A minibinder for a Thermoflexus AraC-type domain

The starting design is a 79-residue minibinder that lays a four-stranded sheet and a long N-terminal loop against its target, an AraC-type arabinose-binding/dimerisation domain-containing protein from Thermoflexus. All structures here are computer predictions, and each effect is calculated from the modelled interface rather than measured.

Target sequence: MPIRVQAEKMLHHVGAGWQEIVLANLDGLNIPGVRLSQWKLDPEKMGPEQYHGNAEGFLYVSRGSGTIWVNECPWPLAPETVVWLEPGDRYRIQAGSEGIEILHAVVE

Starting design: MKKFKKNIIKLPPKSKNGLEIFVSEDPDDPYVAFAYKKDGIVHYVLVRFYKDDDGERYVTISYEESDDDFDFDEFVKLN

The two are predicted to dock like this:
């Protein structure tokens, strides 16, 4: 059975024009070896530099557009884009004119 | 044209955990799913993206473990 996630009830990390919402690995949803979260960036905002950690995973663009730098290498982002992340990857996201929403999965 | 719907960047040929990523081909039914192997068990996670009539966006997360004969298409259909 799927679990419906309401963002206002989840753990938030916020900054100017961006937020990260933790969806799974805490409080009631325990998927072995997985962390799930969302990034939401306002139009044209540059998000903070992120360190993916010592695990593999991916980013999935659910809405909007932008650019991501992975280890200083830029890639365009559009809906349904998947960015594969390797252990140690660092990345930073620039939202496009509509903003961007991204699912982040870490698989340990 | 079909090959471009996956839009995968930095795709390694194989991953340590056997990570496989599946993206919906239907724009009216957006989802991403992934599978990975840990301690001999394959785990499947499906994330769907919704927008209700009030414009509020939410997600659902479905999870299943399988050791045999997993039908991914049925998993997506039922969840």
């Amino acid at each position: 059975m799927p679990i419906r996630v309401q963002a206002e009830k989840m753990l938030h990390h916020v900054g100017a024009g961006w937020q990260e919402i933790v969806l799974a690995n805490l409080d009631g949803l325990n998927i072995p070896g997985v962390r799930l979260s969302q990034w939401k960036l306002d139009p044209e905002k540059m998000g903070p530099e992120q360190y993916h950690g010592n695990a593999e995973g991916f980013l999935y663009v659910s809405r909007g557009s932008g650019t991501i730098w992975v280890n200083e290498c830029p890639w365009p982002l559009a809906p349904e884009t998947v960015v594969w992340l390797e252990p140690g990857d660092r990345y930073r996201i620039q939202a496009g004119s509509e903003g961007i929403e991204i699912l982040h999965a870490v698989v340990e | 044209m079909k090959k471009f719907k996956k839009n995968i960047i930095k795709l390694p040929p194989k991953s340590k955990n056997g990570l496989e990523i599946f993206v919906s081909e239907d724009p009216d039914d957006p989802y991403v799913a992934f599978a990975y192997k840990k301690d001999g068990i394959v785990h499947y996670v499906l994330v769907r993206f919704y927008k209700d009539d009030d414009g509020e966006r939410y997600v659902t997360i479905s999870y299943e473990e399988s050791d045999d004969d997993f039908d991914f298409d049925e998993f997506v259909k039922l969840n």

The binder's loop runs along target Thr81 to Trp84, with backbone hydrogen bonds from Asn7 and Ile9, and then passes target Glu56. Binder Leu19, Ile21, Val32 and Phe34 cover a hydrophobic surface around target Phe58. At the sheet's far edge, binder Val59 and Ile61 pair through their backbones with target Val5 and Ile3. Each design below is compared with the parent, meaning the best design up to that point.

Val59Leu is predicted to improve binding. In the binder's fourth strand, leucine keeps valine's backbone hydrogen bond and packing with target Val5 but loses touch with target Leu23. A longer hydrophobic side chain may fit this edge better, though the contacts show no gain that would explain the result. This design becomes the parent.

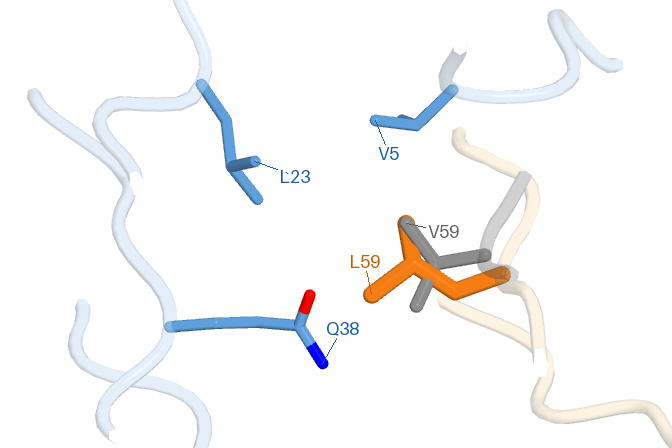
Val59Leu with the old side chain in gray, the new one in orange, and target Val5, Leu23 and Gln38 in blue. These views use one predicted model apiece and draw its polar contacts as dashes; the discussion ignores those that don't recur across predictions.

Tyr36Asp is predicted to impair binding. The tyrosine, in the binder's second strand, hydrogen-bonds to the backbone of target Pro32 and packs against target Val34 and Val107. Aspartate retains only the Val107 contact. It is probably too short to reach the backbone, and it puts a charge beside nonpolar residues. The parent keeps Tyr36.

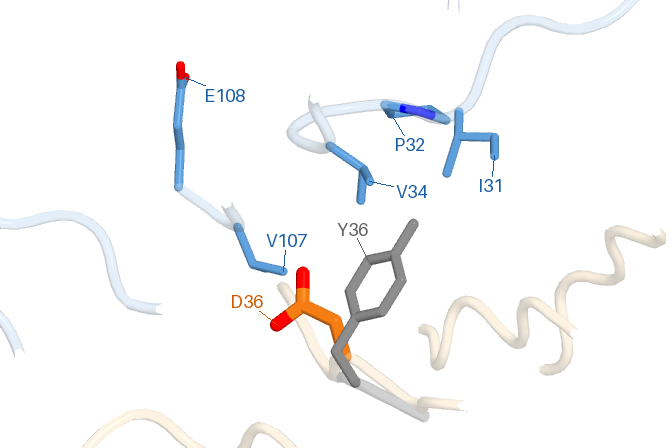
Tyr36Asp beside target Pro32, Val34 and Val107.

With Val32Trp, predicted binding is greatly impaired. Like the valine it replaces in the second strand, tryptophan lies against target Phe58 and Tyr60, and it also reaches target Leu103. Elsewhere, binder Asn17 loses a hydrogen bond to target Glu56, and binder His43 leaves target Pro32. The large ring may disturb the seating of the whole sheet, so extra local contact need not mean a better fit.

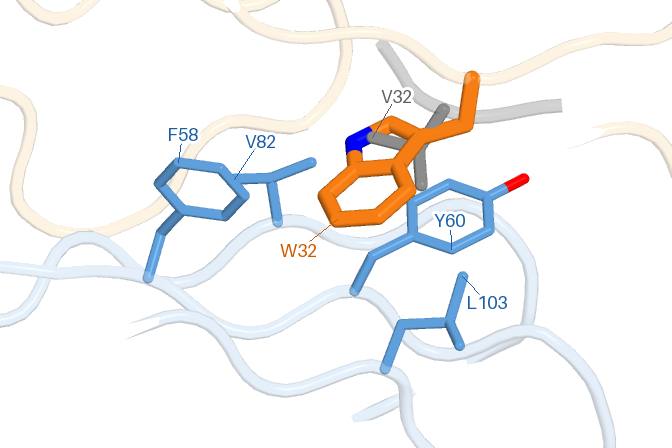
Val32Trp among target Phe58, Tyr60, Val82 and Leu103.

Combining Ile21Asn, Leu59Met, Thr60Arg and Asn79Arg is predicted to impair binding. Binder Asn21 gives up target Val82 and brings a polar group against target Phe58 and Trp84. Binder Arg60 only grazes target Ile3 and Arg4, where threonine packs, and Arg79 loses target Pro2. Met59 adds contacts with target Leu23 and Gln38. The losses may outweigh that gain, but their separate shares are unknown.

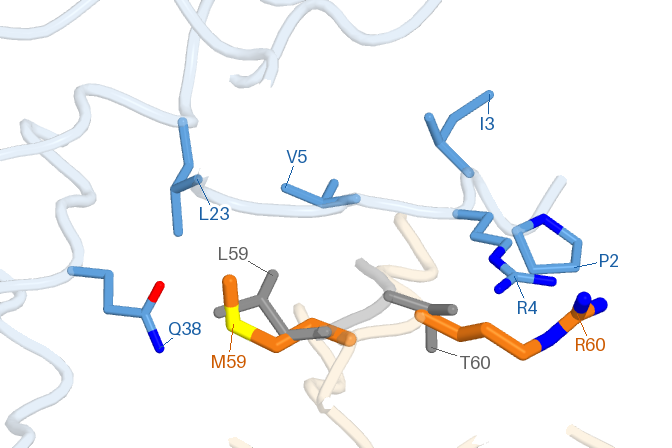
Leu59Met and Thr60Arg near target Ile3, Arg4, Val5, Leu23 and Gln38.

The design with Ile9Glu, Leu19Tyr, Phe34Val and Arg57Glu is predicted to impair binding severely. Binder Glu9 loses isoleucine's packing and backbone pairing around target Val82, and Tyr19 loses target Gly57 and Trp84. Binder Val34 reaches only target Phe58, whereas phenylalanine also covers target Val34, Leu36 and Ala105. Binder Glu57 turns a salt bridge with target Glu101 into a meeting of like charges. Any of these could contribute.

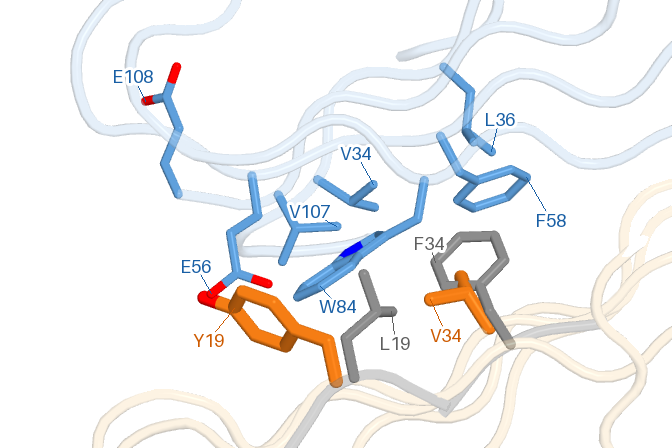
Leu19Tyr and Phe34Val with target Val34, Leu36, Glu56, Phe58, Trp84 and Val107.

Phe4Ile leaves predicted binding essentially unchanged. Neither side chain makes a lasting target contact from this spot near the binder's N-terminus. A salt bridge from binder Asp52 to target Arg4 disappears at no evident cost, and the parent stays the same.

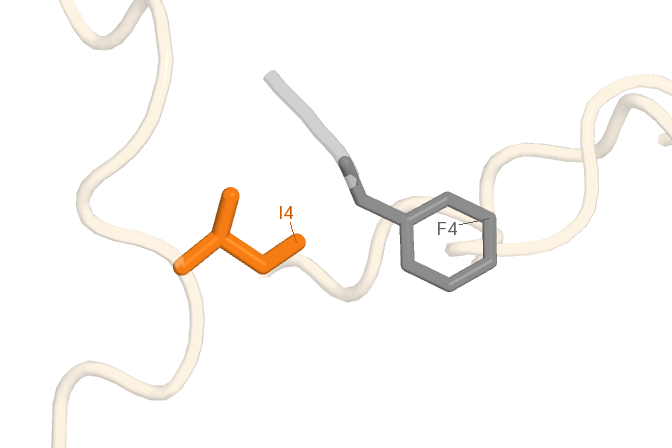
Phe4Ile, with the old binder superposed on the new pose and no target residue near enough to draw.

Lys10Ala is also predicted to have little effect on binding. The binder's loop lysine forms salt bridges with target Glu86 and Asp89 and packs against target Val70, while alanine merely brushes target Trp84. Those charge pairs seem dispensable, perhaps because water competes well for charged groups at a protein surface. The mutation is not kept.

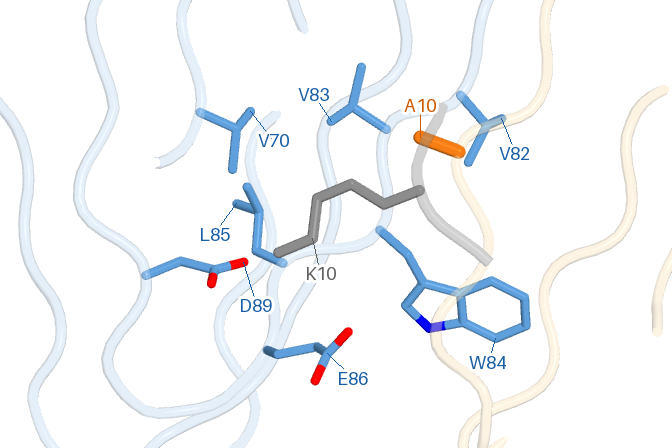
Lys10Ala near target Val70, Trp84, Glu86 and Asp89.

Together, Asn17Arg, Ile21Asp, Phe34Asn and Tyr58Trp are predicted to impair binding drastically. The complex cannot be modelled with confidence, so the new contacts are unknown. In the parent, binder Asn17 bonds to target Glu56, Tyr58 rests on target Arg4, and Ile21 and Phe34 both cover target Phe58. Making that hydrophobic pair polar is a plausible cause, though this design does not isolate it.

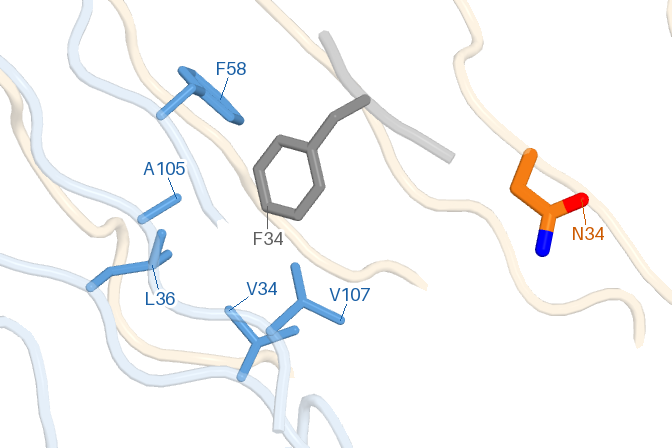
Phe34Asn, superposed on the earlier design's pose, with target Val34, Leu36, Phe58, Ala105 and Val107.

Predicted binding holds steady with Lys16Arg. The lysine in the binder's loop makes only glancing contact with target Glu56, and arginine hydrogen-bonds to that residue through its own backbone. Such a bond needs no particular side chain, and the positive charge is the same, which may explain the tie. The parent keeps Lys16.

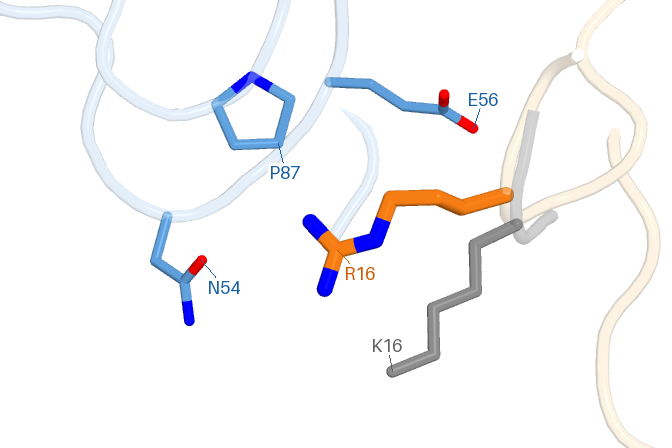
Lys16Arg beside target Asn54, Glu56 and Pro87.

Phe22Leu, Leu59Val, Ile61Val and Leu78Lys together make no appreciable difference to predicted binding. Binder positions 22 and 78 stay out of steady contact with the target. Both valines preserve the fourth strand's backbone pairing. Binder Val59 adds target Leu23 and Gln38, while Val61 trades target Val5 for Leu23 and Leu26. This edge appears to accept some hydrophobic reshuffling, although the other mutations may be offsetting the loss of Leu59. None is carried forward.

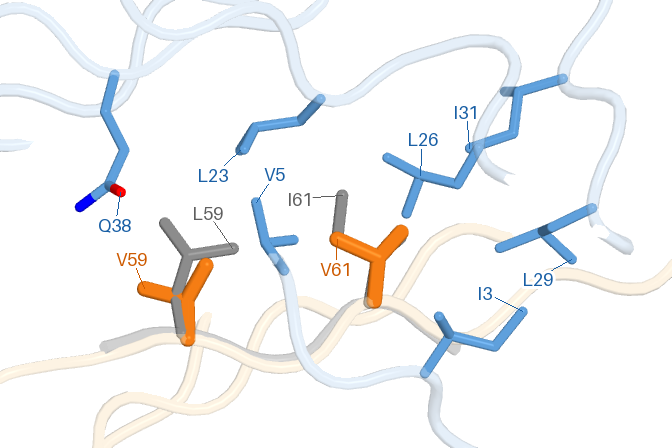
Ile61Val and Leu59Val among target Ile3, Val5, Leu23, Leu26, Leu29 and Gln38.

A design carrying Asn7Asp, Lys10Leu, Ile21Ala and Leu59Ala is predicted to impair binding sharply. Binder Asp7 loses asparagine's backbone bond to target Val82, Ala21 no longer reaches that valine, and Ala59 keeps its backbone bond to target Val5 without the packing. Binder Leu10 exchanges the salt bridges for contact with target Trp75 and Val83. Since Lys10Ala gives up those bridges harmlessly, the lost pairing and packing are likelier causes.

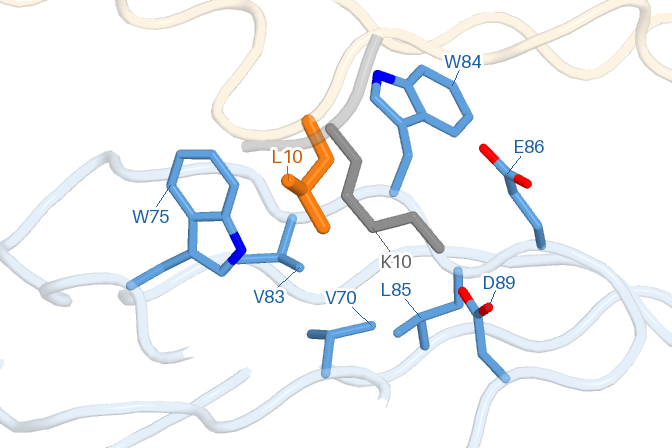
Lys10Leu with target Val70, Trp75, Val83, Glu86 and Asp89.

Lys10Arg, Asn17Leu, Phe49Leu and Ser62Gln, made together, are predicted to impair binding heavily. Binder Arg10 keeps lysine's salt bridges and adds a bond to the backbone of target Trp84. Binder Leu17 loses asparagine's side-chain bond to target Glu56, Leu49 still meets target Tyr60 and Ser62, and Gln62 settles against target Pro2. Elsewhere, binder Tyr63 leaves target Leu29. These modest shifts do not account for so large an effect.

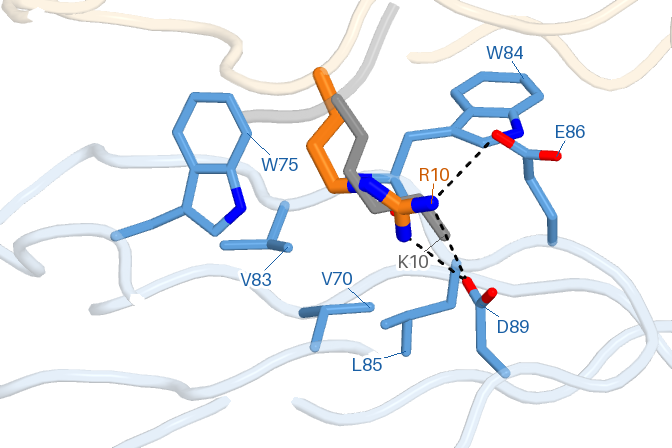
Lys10Arg with target Val70, Trp75, Trp84, Glu86 and Asp89.

For Pro12Trp, the prediction is no real change in binding. Proline and tryptophan both rest on target Trp84 from the binder's loop. The larger ring finds no new partner, and the mutation is not adopted.

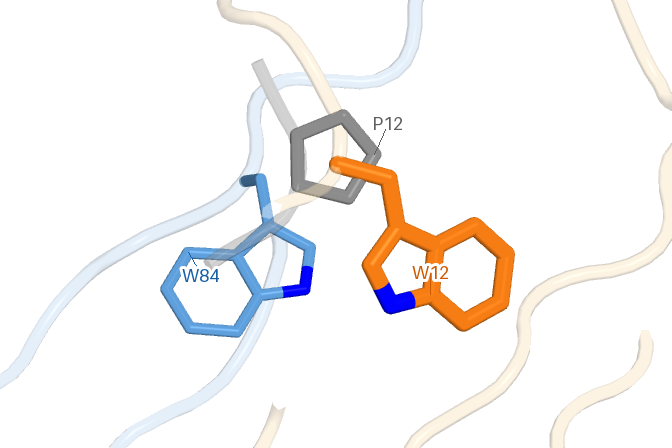
Pro12Trp against target Trp84.

Ile9Val is predicted to be neutral for binding. Valine keeps this loop position's packing against target Trp75, Thr81 and Val83 and its backbone bond to target Val82, though the bond to target Trp84 is lost. A slightly smaller branched hydrophobe seems sufficient. Ile9 stays in the parent.

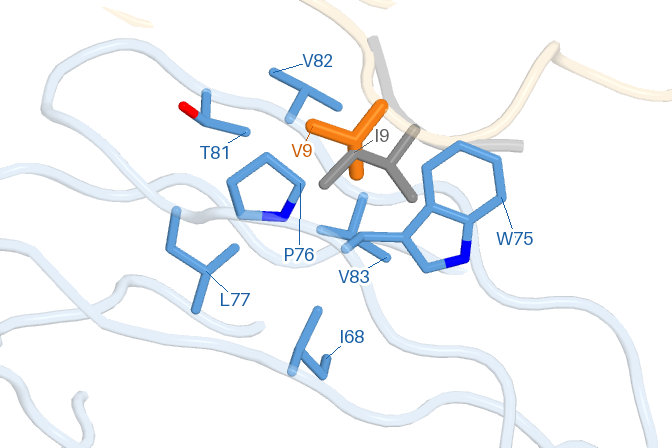
Ile9Val among target Trp75, Thr81, Val82 and Val83.

Pro12Glu leaves predicted binding about where it was. Glutamate also lies against target Trp84, and binder Ser15 now touches that ring too. With proline, tryptophan and glutamate faring alike, this binder position appears undemanding. The parent is unchanged.

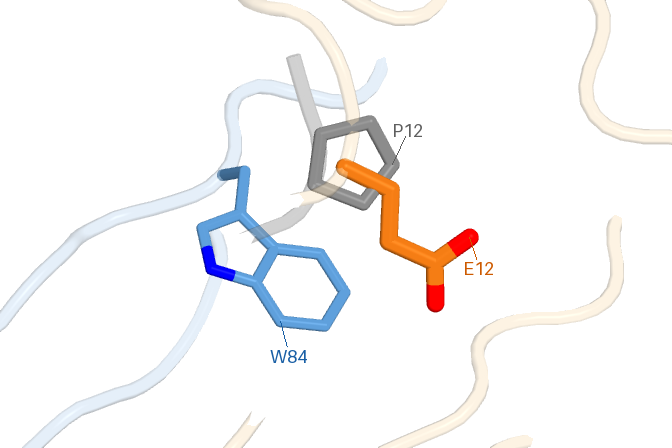
Pro12Glu against target Trp84.

The set Leu19Gln, Arg57Lys, Thr60Gln and Ile61Thr is predicted to impair binding markedly. Binder Gln19 keeps only target Trp84, losing leucine's contacts with target Glu56, Gly57 and Val107. Binder Lys57 and Gln60 lose steady contact, including the salt bridge to target Glu101. Binder Thr61 loses the backbone bond to target Ile3, and both it and Leu59 stop packing on target Val5. The fourth strand appears to loosen, though no single mutation can be blamed.

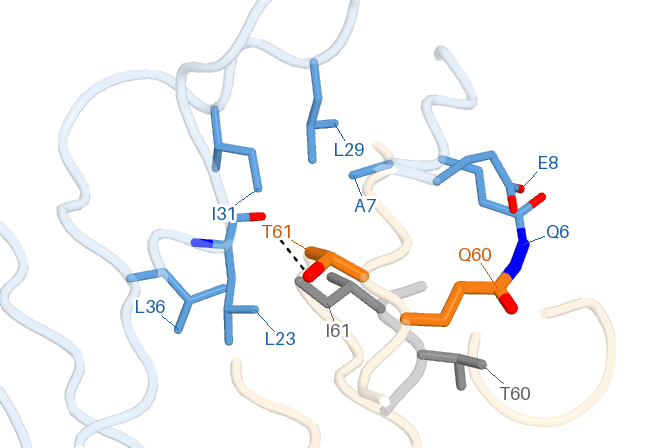
Ile61Thr and Thr60Gln near target Gln6, Leu23, Leu29, Ile31 and Leu36.

Asn17Arg on its own is predicted to neither improve nor impair binding. Arginine keeps the loop's backbone bond to target Glu56 and its contact with target Val107. It swaps the side-chain bond to Glu56 for one to the backbone of target Glu108, which binder Lys38 releases. The exchange looks even, suggesting that this mutation alone does not explain the earlier design whose complex could not be confidently modelled. It is not kept.

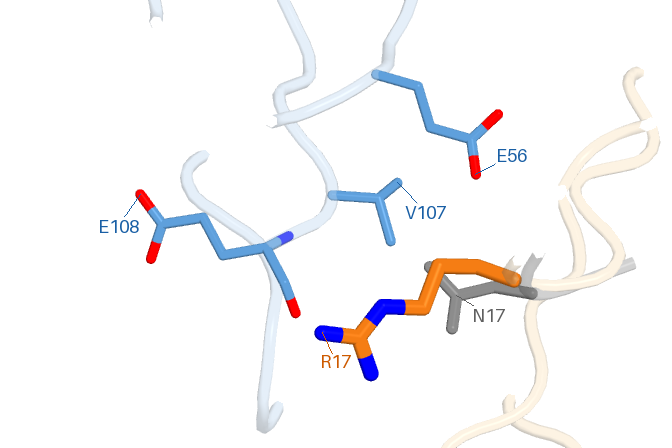
Asn17Arg beside target Glu56, Val107 and Glu108.

Lys3Arg, Pro13Leu, Glu25Pro and Lys38Arg together are predicted to improve binding. Binder positions 3 and 25 have no steady target contact before or after, and Leu13 gives up proline's contacts with target Trp84 and Glu86. Binder Arg38 lies against target Gly33, replacing lysine's bond to the backbone of target Glu108. Meanwhile, binder Ile8 gains target Val82 and Ser15 gains target Trp84. The loop may be settling more favorably, but no mutation can be credited individually. All four are kept.

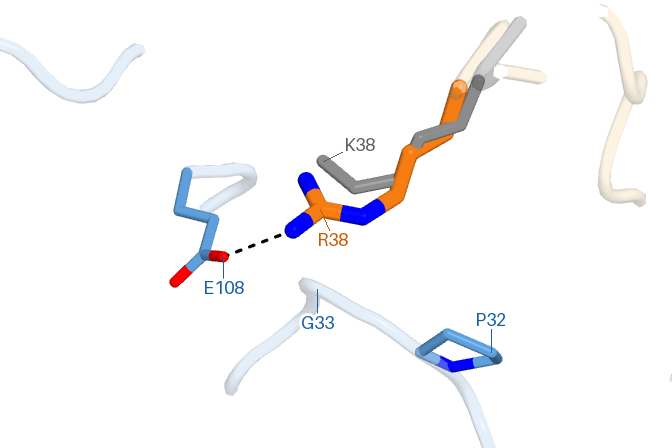
Lys38Arg near target Pro32, Gly33 and Glu108.

This last design is the best overall, with a confidently modelled interface and better predicted binding than the start. It carries Lys3Arg, Pro13Leu, Glu25Pro, Lys38Arg and Val59Leu.

Final design: MKRFKKNIIKLPLKSKNGLEIFVSPDPDDPYVAFAYKRDGIVHYVLVRFYKDDDGERYLTISYEESDDDFDFDEFVKLN

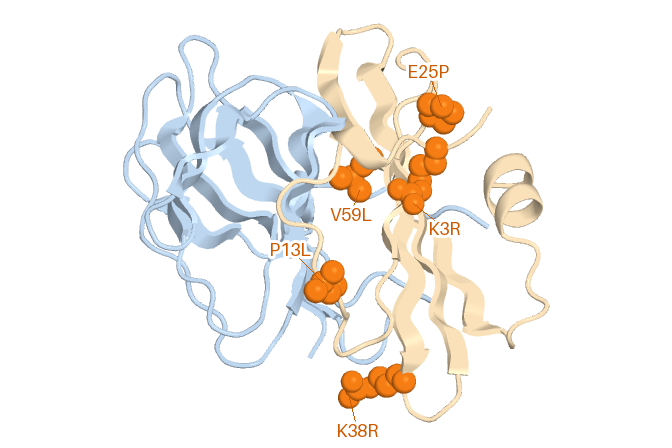
The final complex, with the target in pale blue, the binder in pale orange and the side chains that differ from the start as orange spheres.

For this target, the predictions favor a hydrophobic sheet face held between two stretches of backbone pairing. One stretch, along target Val82 to Trp84, suits isoleucine or valine at binder position 9. The other, along target Ile3 to Val5, suits aliphatic residues at binder positions 59 and 61, with leucine preferred to valine at 59 when changed alone. On the face, single mutations favor compact Val32 against target Phe58 and Tyr60, and Tyr36 reaching the backbone of target Pro32. Binder Leu19, Ile21 and Phe34 also look worth keeping, as does Arg57 beside target Glu101, although that evidence comes only from combined mutations.

Binder positions 4, 10, 12, 16 and 17 tolerate the single mutations tried, and the salt bridges from position 10 appear optional. The predictions argue against a bulky ring at 32 and a short acidic side chain at 36 and, more tentatively, against making the hydrophobic positions polar or very small or disrupting either stretch of backbone pairing.